The target is a YCII-related domain-containing protein from Boseongicola.

Target sequence: MTRMISIARIDPSKKREDWIAEHDAKFGQYATIAGAFAHPEDKNQIAVVMNVTDLDGLRAASRSADGDTFMRERGFIEQLDYFLEA

Starting nanobody, numbered sequentially along the chain: QVQLVESGGGLVQAGGSLRLSCAASGSISNIFLKGWYRQAPGKERELVAAIISSGSTDYADSVKGRFTISRDNAKNTVYLQMNSLKPEDTAVYYCNFDKNGIYRYGSSKGSYWGKGTPVTVSS

Structure prediction before any mutation:
């Protein structure tokens, strides 16, 4: 299990109230969200802290046809960067 | 700096086949995913097929059993064999190479897209 920070561009108008729970229900076998941080000036950016158990599984699942649709419908636009626990 | 060039699109009758190719012009390292997206007029772009670095593949439900993705790593090329085509497959097909991000990168960083190749399936 590895901690990770993901920086992403989002459409906040598509964000759902329980988006963390929805993410973890969909991708939780690979990673769970431990925290989320807003960008102080750009509402289209979010930073998310995750506990990752299967990094390659998350890569593949989030880019699958089903996973990609799930994320786009909830406002995910693009990954900007990520950092793994050293 | 890197360009992806699609080929093989065109007009085909329902029930027919096409083979799309996508070649990278230039050197790309650390690609995790190679794939095909499509966009029909008035619709959002959708994933059609992907192959990841391990060789594992994934397909949209609407194309499973009809489309096959493959690659030639020596040529930096990805292919989409499209069989039993239906009018609903009509779209512009885009090739995508995506680097080792956790989630999908965008065009500003780590994601490379072709200009698209139109496919029209007539009934």
């Amino acid at each position: 299990m590895t901690r990770m920070i993901s920086i992403a561009r989002i459409d906040p108008s598509k964000k759902r109230e329980d988006w963390i729970a929805e993410h973890d229900a969909k991708f939780g076998q690979y990673a769970t969200i431990a925290g989320a941080f807003a960008h102080p000036e750009d509402k289209n950016q979010i930073a998310v802290v995750m506990n990752v158990t299967d990094l390659d599984g998350l890569r593949a699942a989030s880019r699958s046809a089903d996973g990609d649709t799930f994320m786009r419908e909830r406002g995910f636009i693009e990954q900007l960067d990520y950092f793994l626990e050293a | 700096q890197v360009q992806l060039v699609e080929s093989g699109g065109g007009l085909v009758q329902a029930g027919g086949s096409l083979r799309l190719s996508c070649a990278a012009s230039g050197s790309i390292s650390n690609i995790f995913l190679k794939g095909w997206y499509r966009q029909a007029p008035g619709k959002e772009r959708e994933l059609v097929a992907a192959i990841i670095s391990s060789g594992s593949t994934d397909y949209a439900d609407s194309v499973k059993g009809r489309f096959t993705i493959s690659r030639d790593n020596a040529k930096n090329t990805v292919y989409l064999q499209m069989n039993s085509l239906k009018p609903e497959d009509t779209a512009v097909y885009y090739c995508n190479f995506d680097k080792n991000g956790i989630y999908r990168y965008g065009s500003s960083k780590g994601s490379y897209w072709g200009k698209g190749t139109p496919v029209t399936v007539s009934s």

All structures and effects described here come from computation, not from experiment.

## Variant 1: positions 100 and 105

Within the binder's CDR3, changing N to D at position 100 and Y to E at position 105 increases predicted affinity. D100 keeps a backbone hydrogen bond to target R59 and adds packing and a hydrogen bond with target Y82. E105 trades packing on target Q79 for a backbone hydrogen bond, though it sits near the like-charged target D68. Either mutation could explain the gain, and both enter the reference, the best design so far.

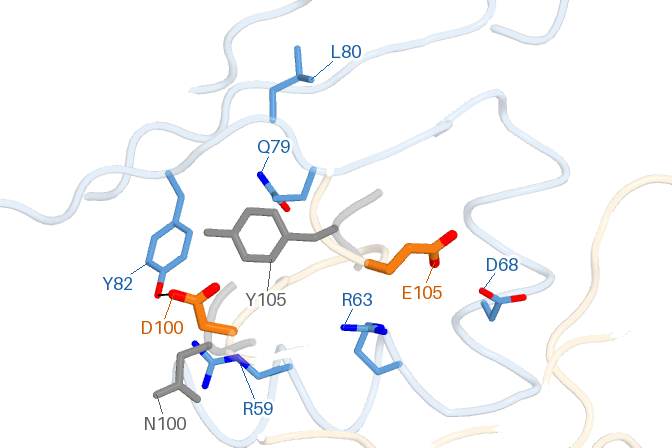
Y105E and N100D near target R59, D68, Q79 and Y82, with old side chains gray, new ones orange and target residues blue. Dashes in these pictures mark polar contacts in a single prediction; the description keeps to bonds found in a majority of the models.

## Variant 2: position 32

Of the reference and the variant with F to Y at position 32, the better predicted binder is the variant. This CDR1 ring still rests on target R59 and R63 but no longer on A60, while binder I102 regains a backbone hydrogen bond to target Q79. The added hydroxyl may suit these polar surroundings. Y32 is kept.

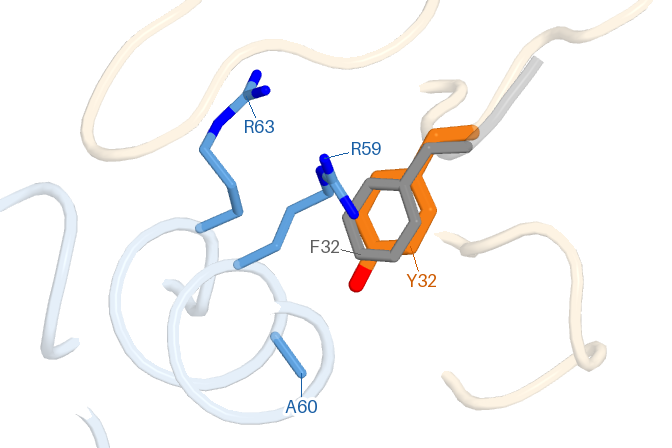
F32Y beside target R59, A60 and R63.

## Variant 3: positions 58 and 100

The variant with D to W at position 58 and D to L at position 100 is predicted to bind far worse than the reference, and cannot be placed reliably on the target. In the reference, D58 in CDR2 touches target S64 and hydrogen-bonds to the A65 backbone, while D100 bonds to target Y82. Hydrophobic replacements may disrupt either polar site.

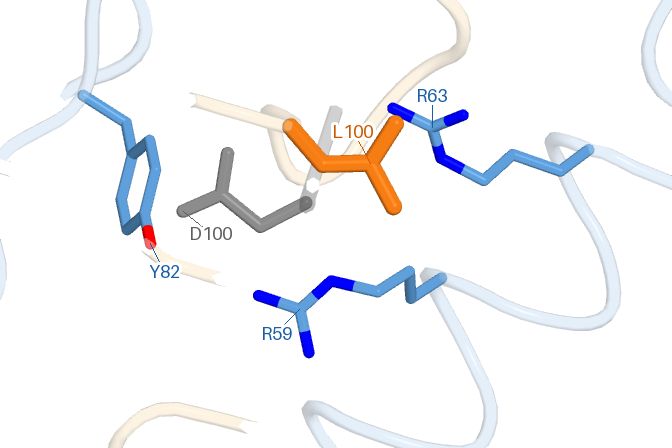
D100L near target R59, R63 and Y82.

## Variant 4: positions 102 and 104

Changing I to V at position 102 and R to V at position 104 raises predicted affinity. V102 keeps isoleucine's contacts with target M4, L55, L58, R59 and Y82. V104 gives up a salt bridge to target D68 and hydrogen bonds to the target backbone, but packs along target residues F76 to Q79. Removing a positive charge near target R72 may help, since binder E105 now forms a salt bridge with it. The mutations are not tested separately, and both are carried forward.

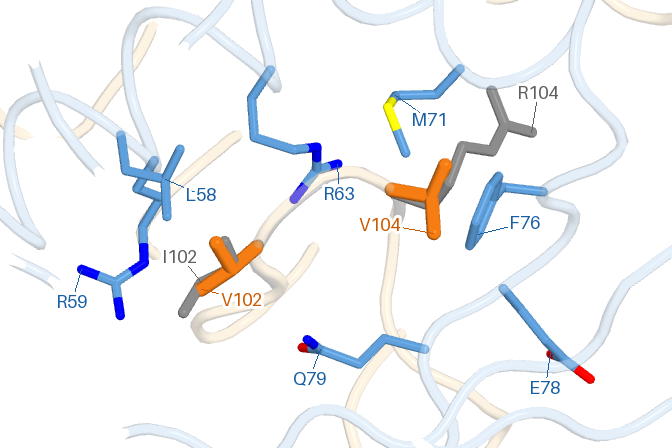
I102V and R104V among target L58, R59, F76, E78 and Q79.

## Variant 5: position 101

Between the reference and the variant with G to R at position 101, the prediction strongly favors the reference. G101 in CDR3 hydrogen-bonds to target R63 through its backbone, whereas the variant finds no dependable binding position. Arginine probably crowds the loop and may be repelled by the target's arginines.

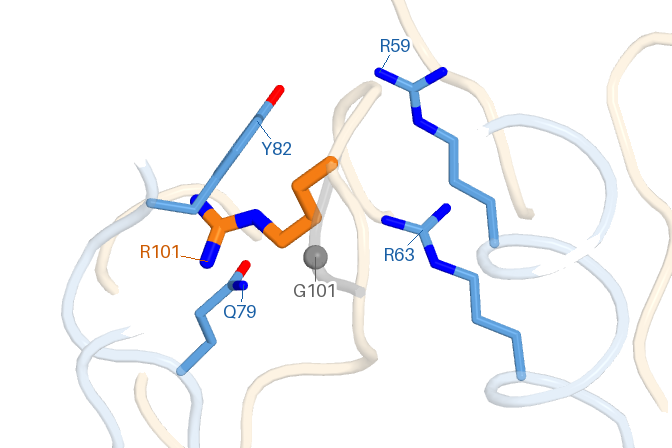
G101R near target R59, R63, Q79 and Y82.

## Variant 6: position 32

With Y to T at position 32, the variant is a far worse predicted binder than the reference, and its placement is uncertain. In the current reference, Y32 lies against target R59 and R63 and hydrogen-bonds to the A60 backbone. Threonine retains a hydroxyl but probably lacks the necessary reach and flat surface.

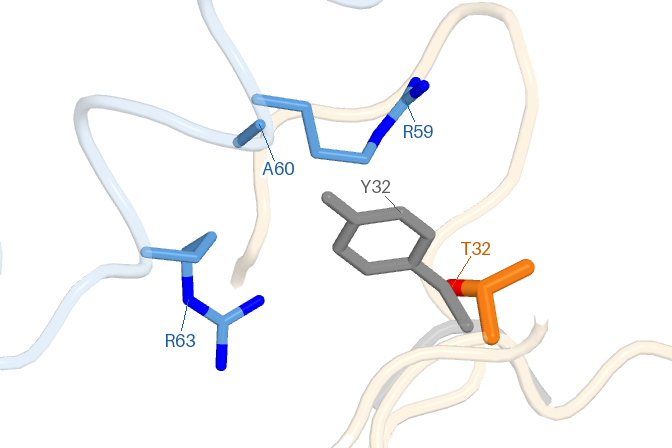
Y32T near target R59, A60 and R63, with the variant laid onto the earlier design's pose.

## Variant 7: position 101

Changing G to L at position 101 sharply lowers predicted affinity and leaves no trustworthy complex. Leucine is uncharged, so repulsion cannot explain both substitutions here. More likely, the backbone contact with target R63 needs glycine's small size or its unusual conformational freedom.

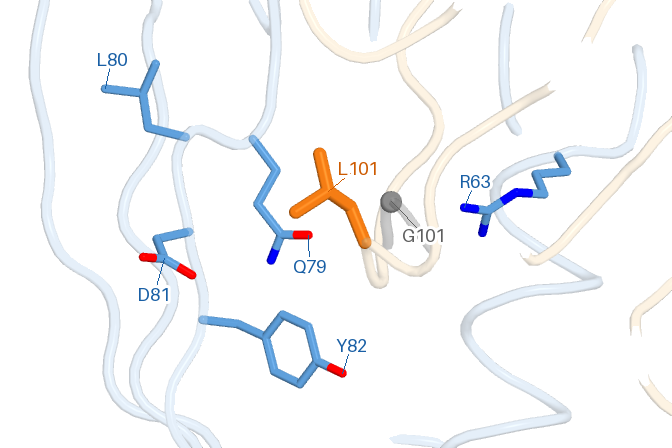
G101L near target R63, Q79, L80 and Y82.

## Variant 8: position 103

Of the reference and the variant with Y to V at position 103, the reference is by far the better predicted binder. Y103 in CDR3 nestles among target H23, F27, M50, L58, S62 and M71, and hydrogen-bonds to H23. The variant does not dock convincingly, probably because valine is too short to fill this largely hydrophobic pocket.

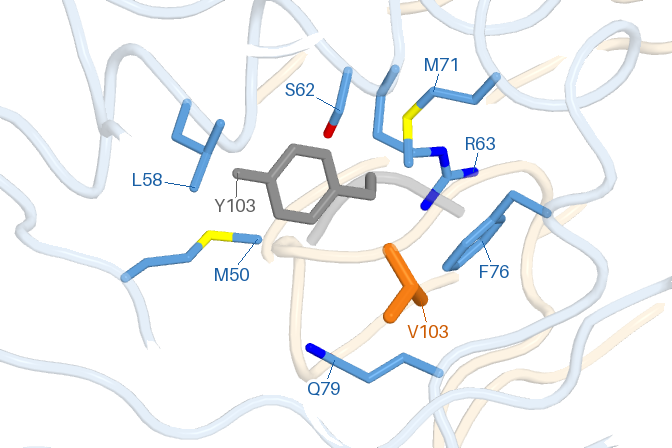
Y103V among target M50, L58, S62 and M71.

## Variant 9: position 33

The variant with L to Y at position 33 is expected to bind far worse than the reference. This CDR1 residue still packs against target R63, but neighboring binder Y32 loses its hold there. Farther away, binder L47 and S107 lose contacts with target D68 and L80, respectively. The larger ring may shift how the whole binder sits.

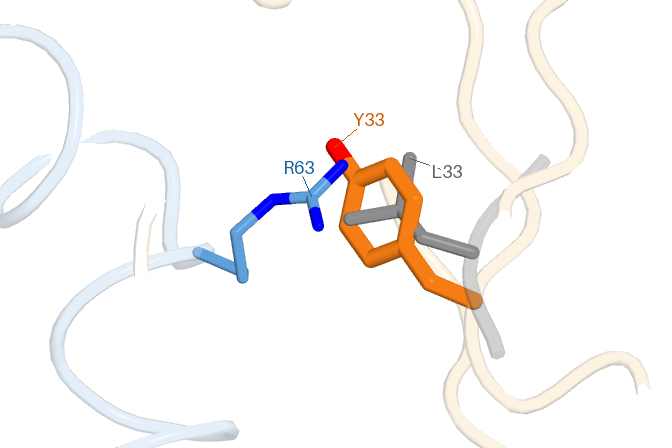
L33Y beside target R63.

## Variant 10: positions 32 and 58

Changing Y to R at position 32 and D to G at position 58 greatly decreases predicted affinity, and no reliable arrangement emerges. Arginine would bring positive charge toward target R59 and R63, while glycine removes the side chain that meets target S64 and A65. Either could be responsible.

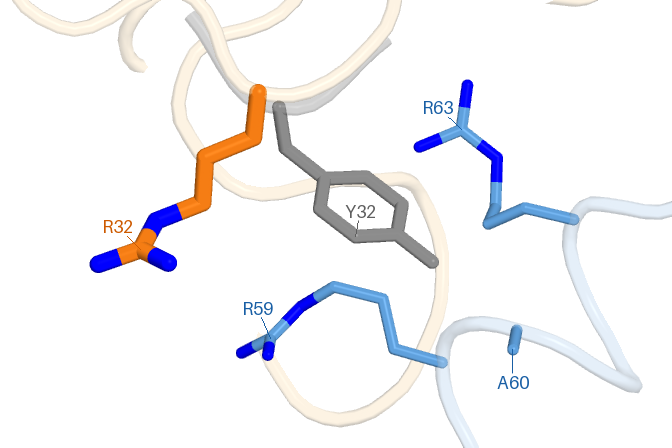
Y32R near target R59, A60 and R63, with the variant laid onto the earlier design's pose.

## Variant 11: positions 102 and 103

Between the reference and the variant with V to I at position 102 and Y to F at position 103, the better predicted binder is the reference. I102 touches the same target residues as valine. F103 preserves the pocket packing but lacks the hydroxyl that bonds to target H23. That loss is a plausible cause, although a contribution from isoleucine cannot be excluded.

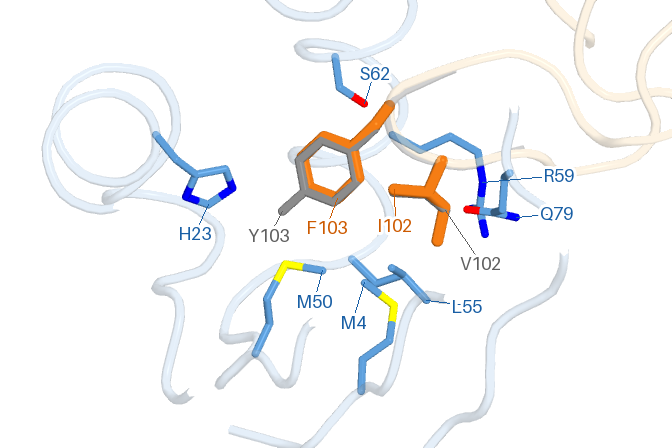
Y103F and V102I among target M4, H23, M50, L55 and S62.

## Variant 12: position 106

With G to Y at position 106, the variant is a worse predicted binder than the reference. G106 in CDR3 only grazes target E78 and Q79, while tyrosine packs against E78 and makes a backbone hydrogen bond to it. These added contacts do not explain the decline; the loop may favor glycine's flexibility.

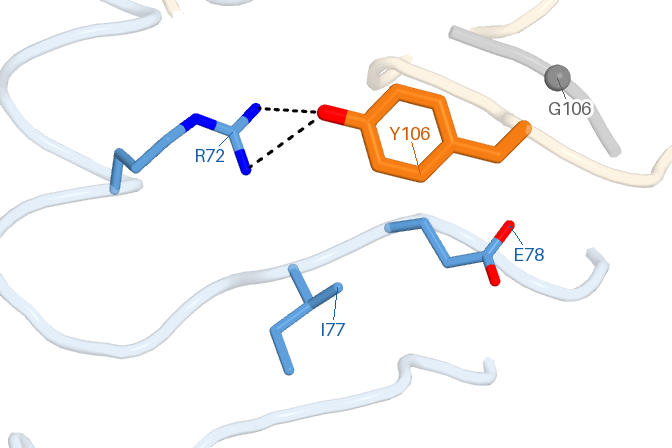
G106Y near target R72, I77 and E78, with the old binder laid onto the new pose.

## Variant 13: position 103

Changing Y to M at position 103 causes a large drop in predicted affinity. Methionine still touches target M50 and M71, but loses H23, F27, L58 and S62. Alongside the valine and phenylalanine variants, this suggests that hydrophobicity alone is insufficient: the pocket seems to favor a ring, ideally with a hydroxyl.

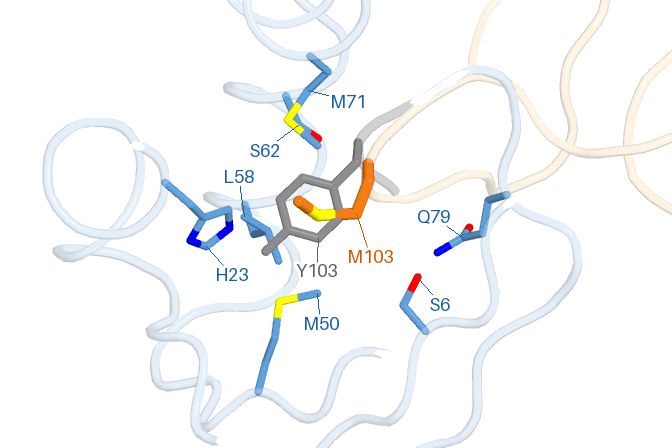
Y103M among target H23, M50, L58, S62 and M71.

## Variant 14: position 58

Of the reference and the variant with D to T at position 58, the better predicted binder is the variant. Threonine keeps the packing on target S64 and the hydrogen bond to the A65 backbone, so the site apparently needs no negative charge. The contacts do not explain the gain, as binder Y32 and V102 even lose packing on target R63 and Y82, respectively. T58 joins the reference.

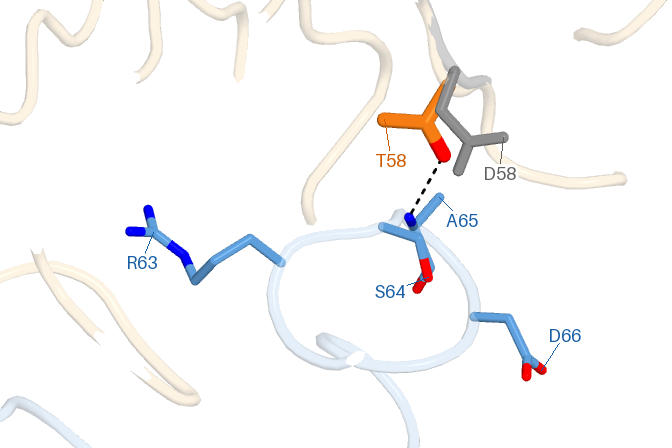
D58T beside target R63, S64, A65 and D66.

## Variant 15: positions 32 and 33

The variant with Y to H at position 32 and L to Y at position 33 is predicted to bind far worse than the reference, with no credible docking position. Histidine may be too short to match tyrosine's contacts with target R59 and A60. However, Y33 is already very unfavorable alone, so histidine's share is unknown.

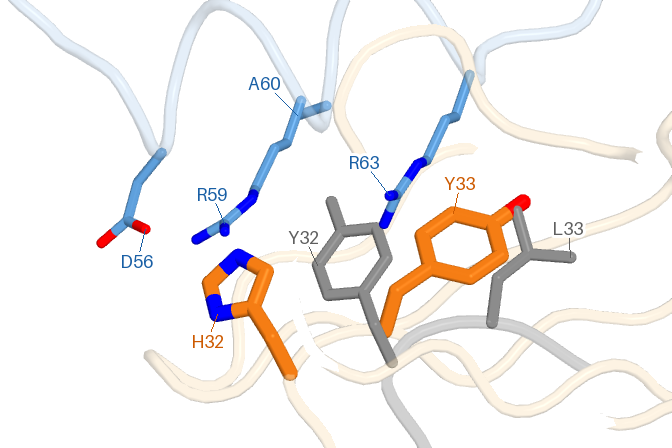
Y32H and L33Y near target D56, R59, A60 and R63.

## Variant 16: position 32

Changing Y to D at position 32 strongly reduces predicted affinity and leaves the complex poorly defined. A negative charge might seem suited to target R59 and R63, but aspartate, like threonine, is short and has no ring. Aromatic packing appears to matter more here than charge pairing.

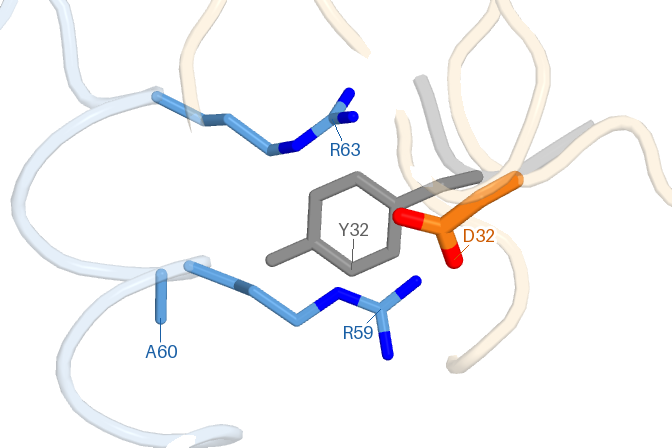
Y32D near target R59, A60 and R63.

## Variant 17: positions 98 and 107

Against the variant with D to M at position 98 and S to G at position 107, the reference is much the better predicted binder. The variant has no well-supported placement. Methionine cannot form D98's salt bridge with target R63. Glycine removes the side chain that rests near target L80 and may loosen the backbone pairing with Q79. The effects of these CDR3 mutations cannot be separated.

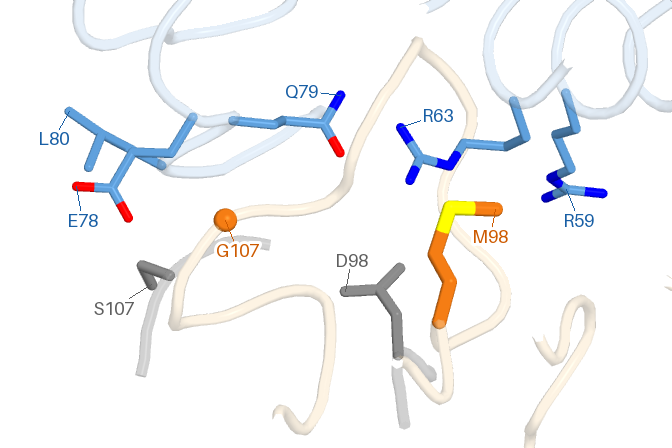
S107G and D98M near target R59, R63, Q79 and L80.

## The resulting design

Variant 14 is the best overall, with a confidently modelled interface and far better predicted binding than the starting nanobody. It carries Y32, T58, D100, V102, V104 and E105.

Final sequence: QVQLVESGGGLVQAGGSLRLSCAASGSISNIYLKGWYRQAPGKERELVAAIISSGSTTYADSVKGRFTISRDNAKNTVYLQMNSLKPEDTAVYYCNFDKDGVYVEGSSKGSYWGKGTPVTVSS

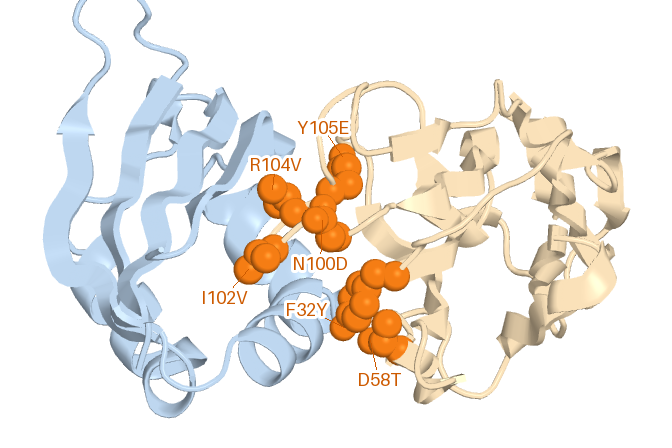
The final complex, with the target pale blue, the binder pale orange and side chains that differ from the start shown as orange spheres.

## What the target favors

The predictions favor an interface carried mainly by CDR3. Binder Y103 fills the pocket lined by target H23, F27, M50, L58 and M71, and a small hydrophobic residue at 102 covers target M4, L55 and L58. Glycine is preferred at binder positions 101 and 106. Binder V104 and S107 lie along the target stretch from F76 to L80, while the acidic D98, D100 and E105 meet target R63, Y82 and R72, respectively. Support for these last five choices comes only from contacts and paired mutations.

Outside CDR3, the predictions favor tyrosine at binder position 32 against target R59 and A60, leucine at 33 against R63, and a small, neutral hydrogen-bonding residue such as threonine at 58. They disfavor bulk at 33, 101 and 106, and above all argue against giving up the aromatic rings at 32 and 103.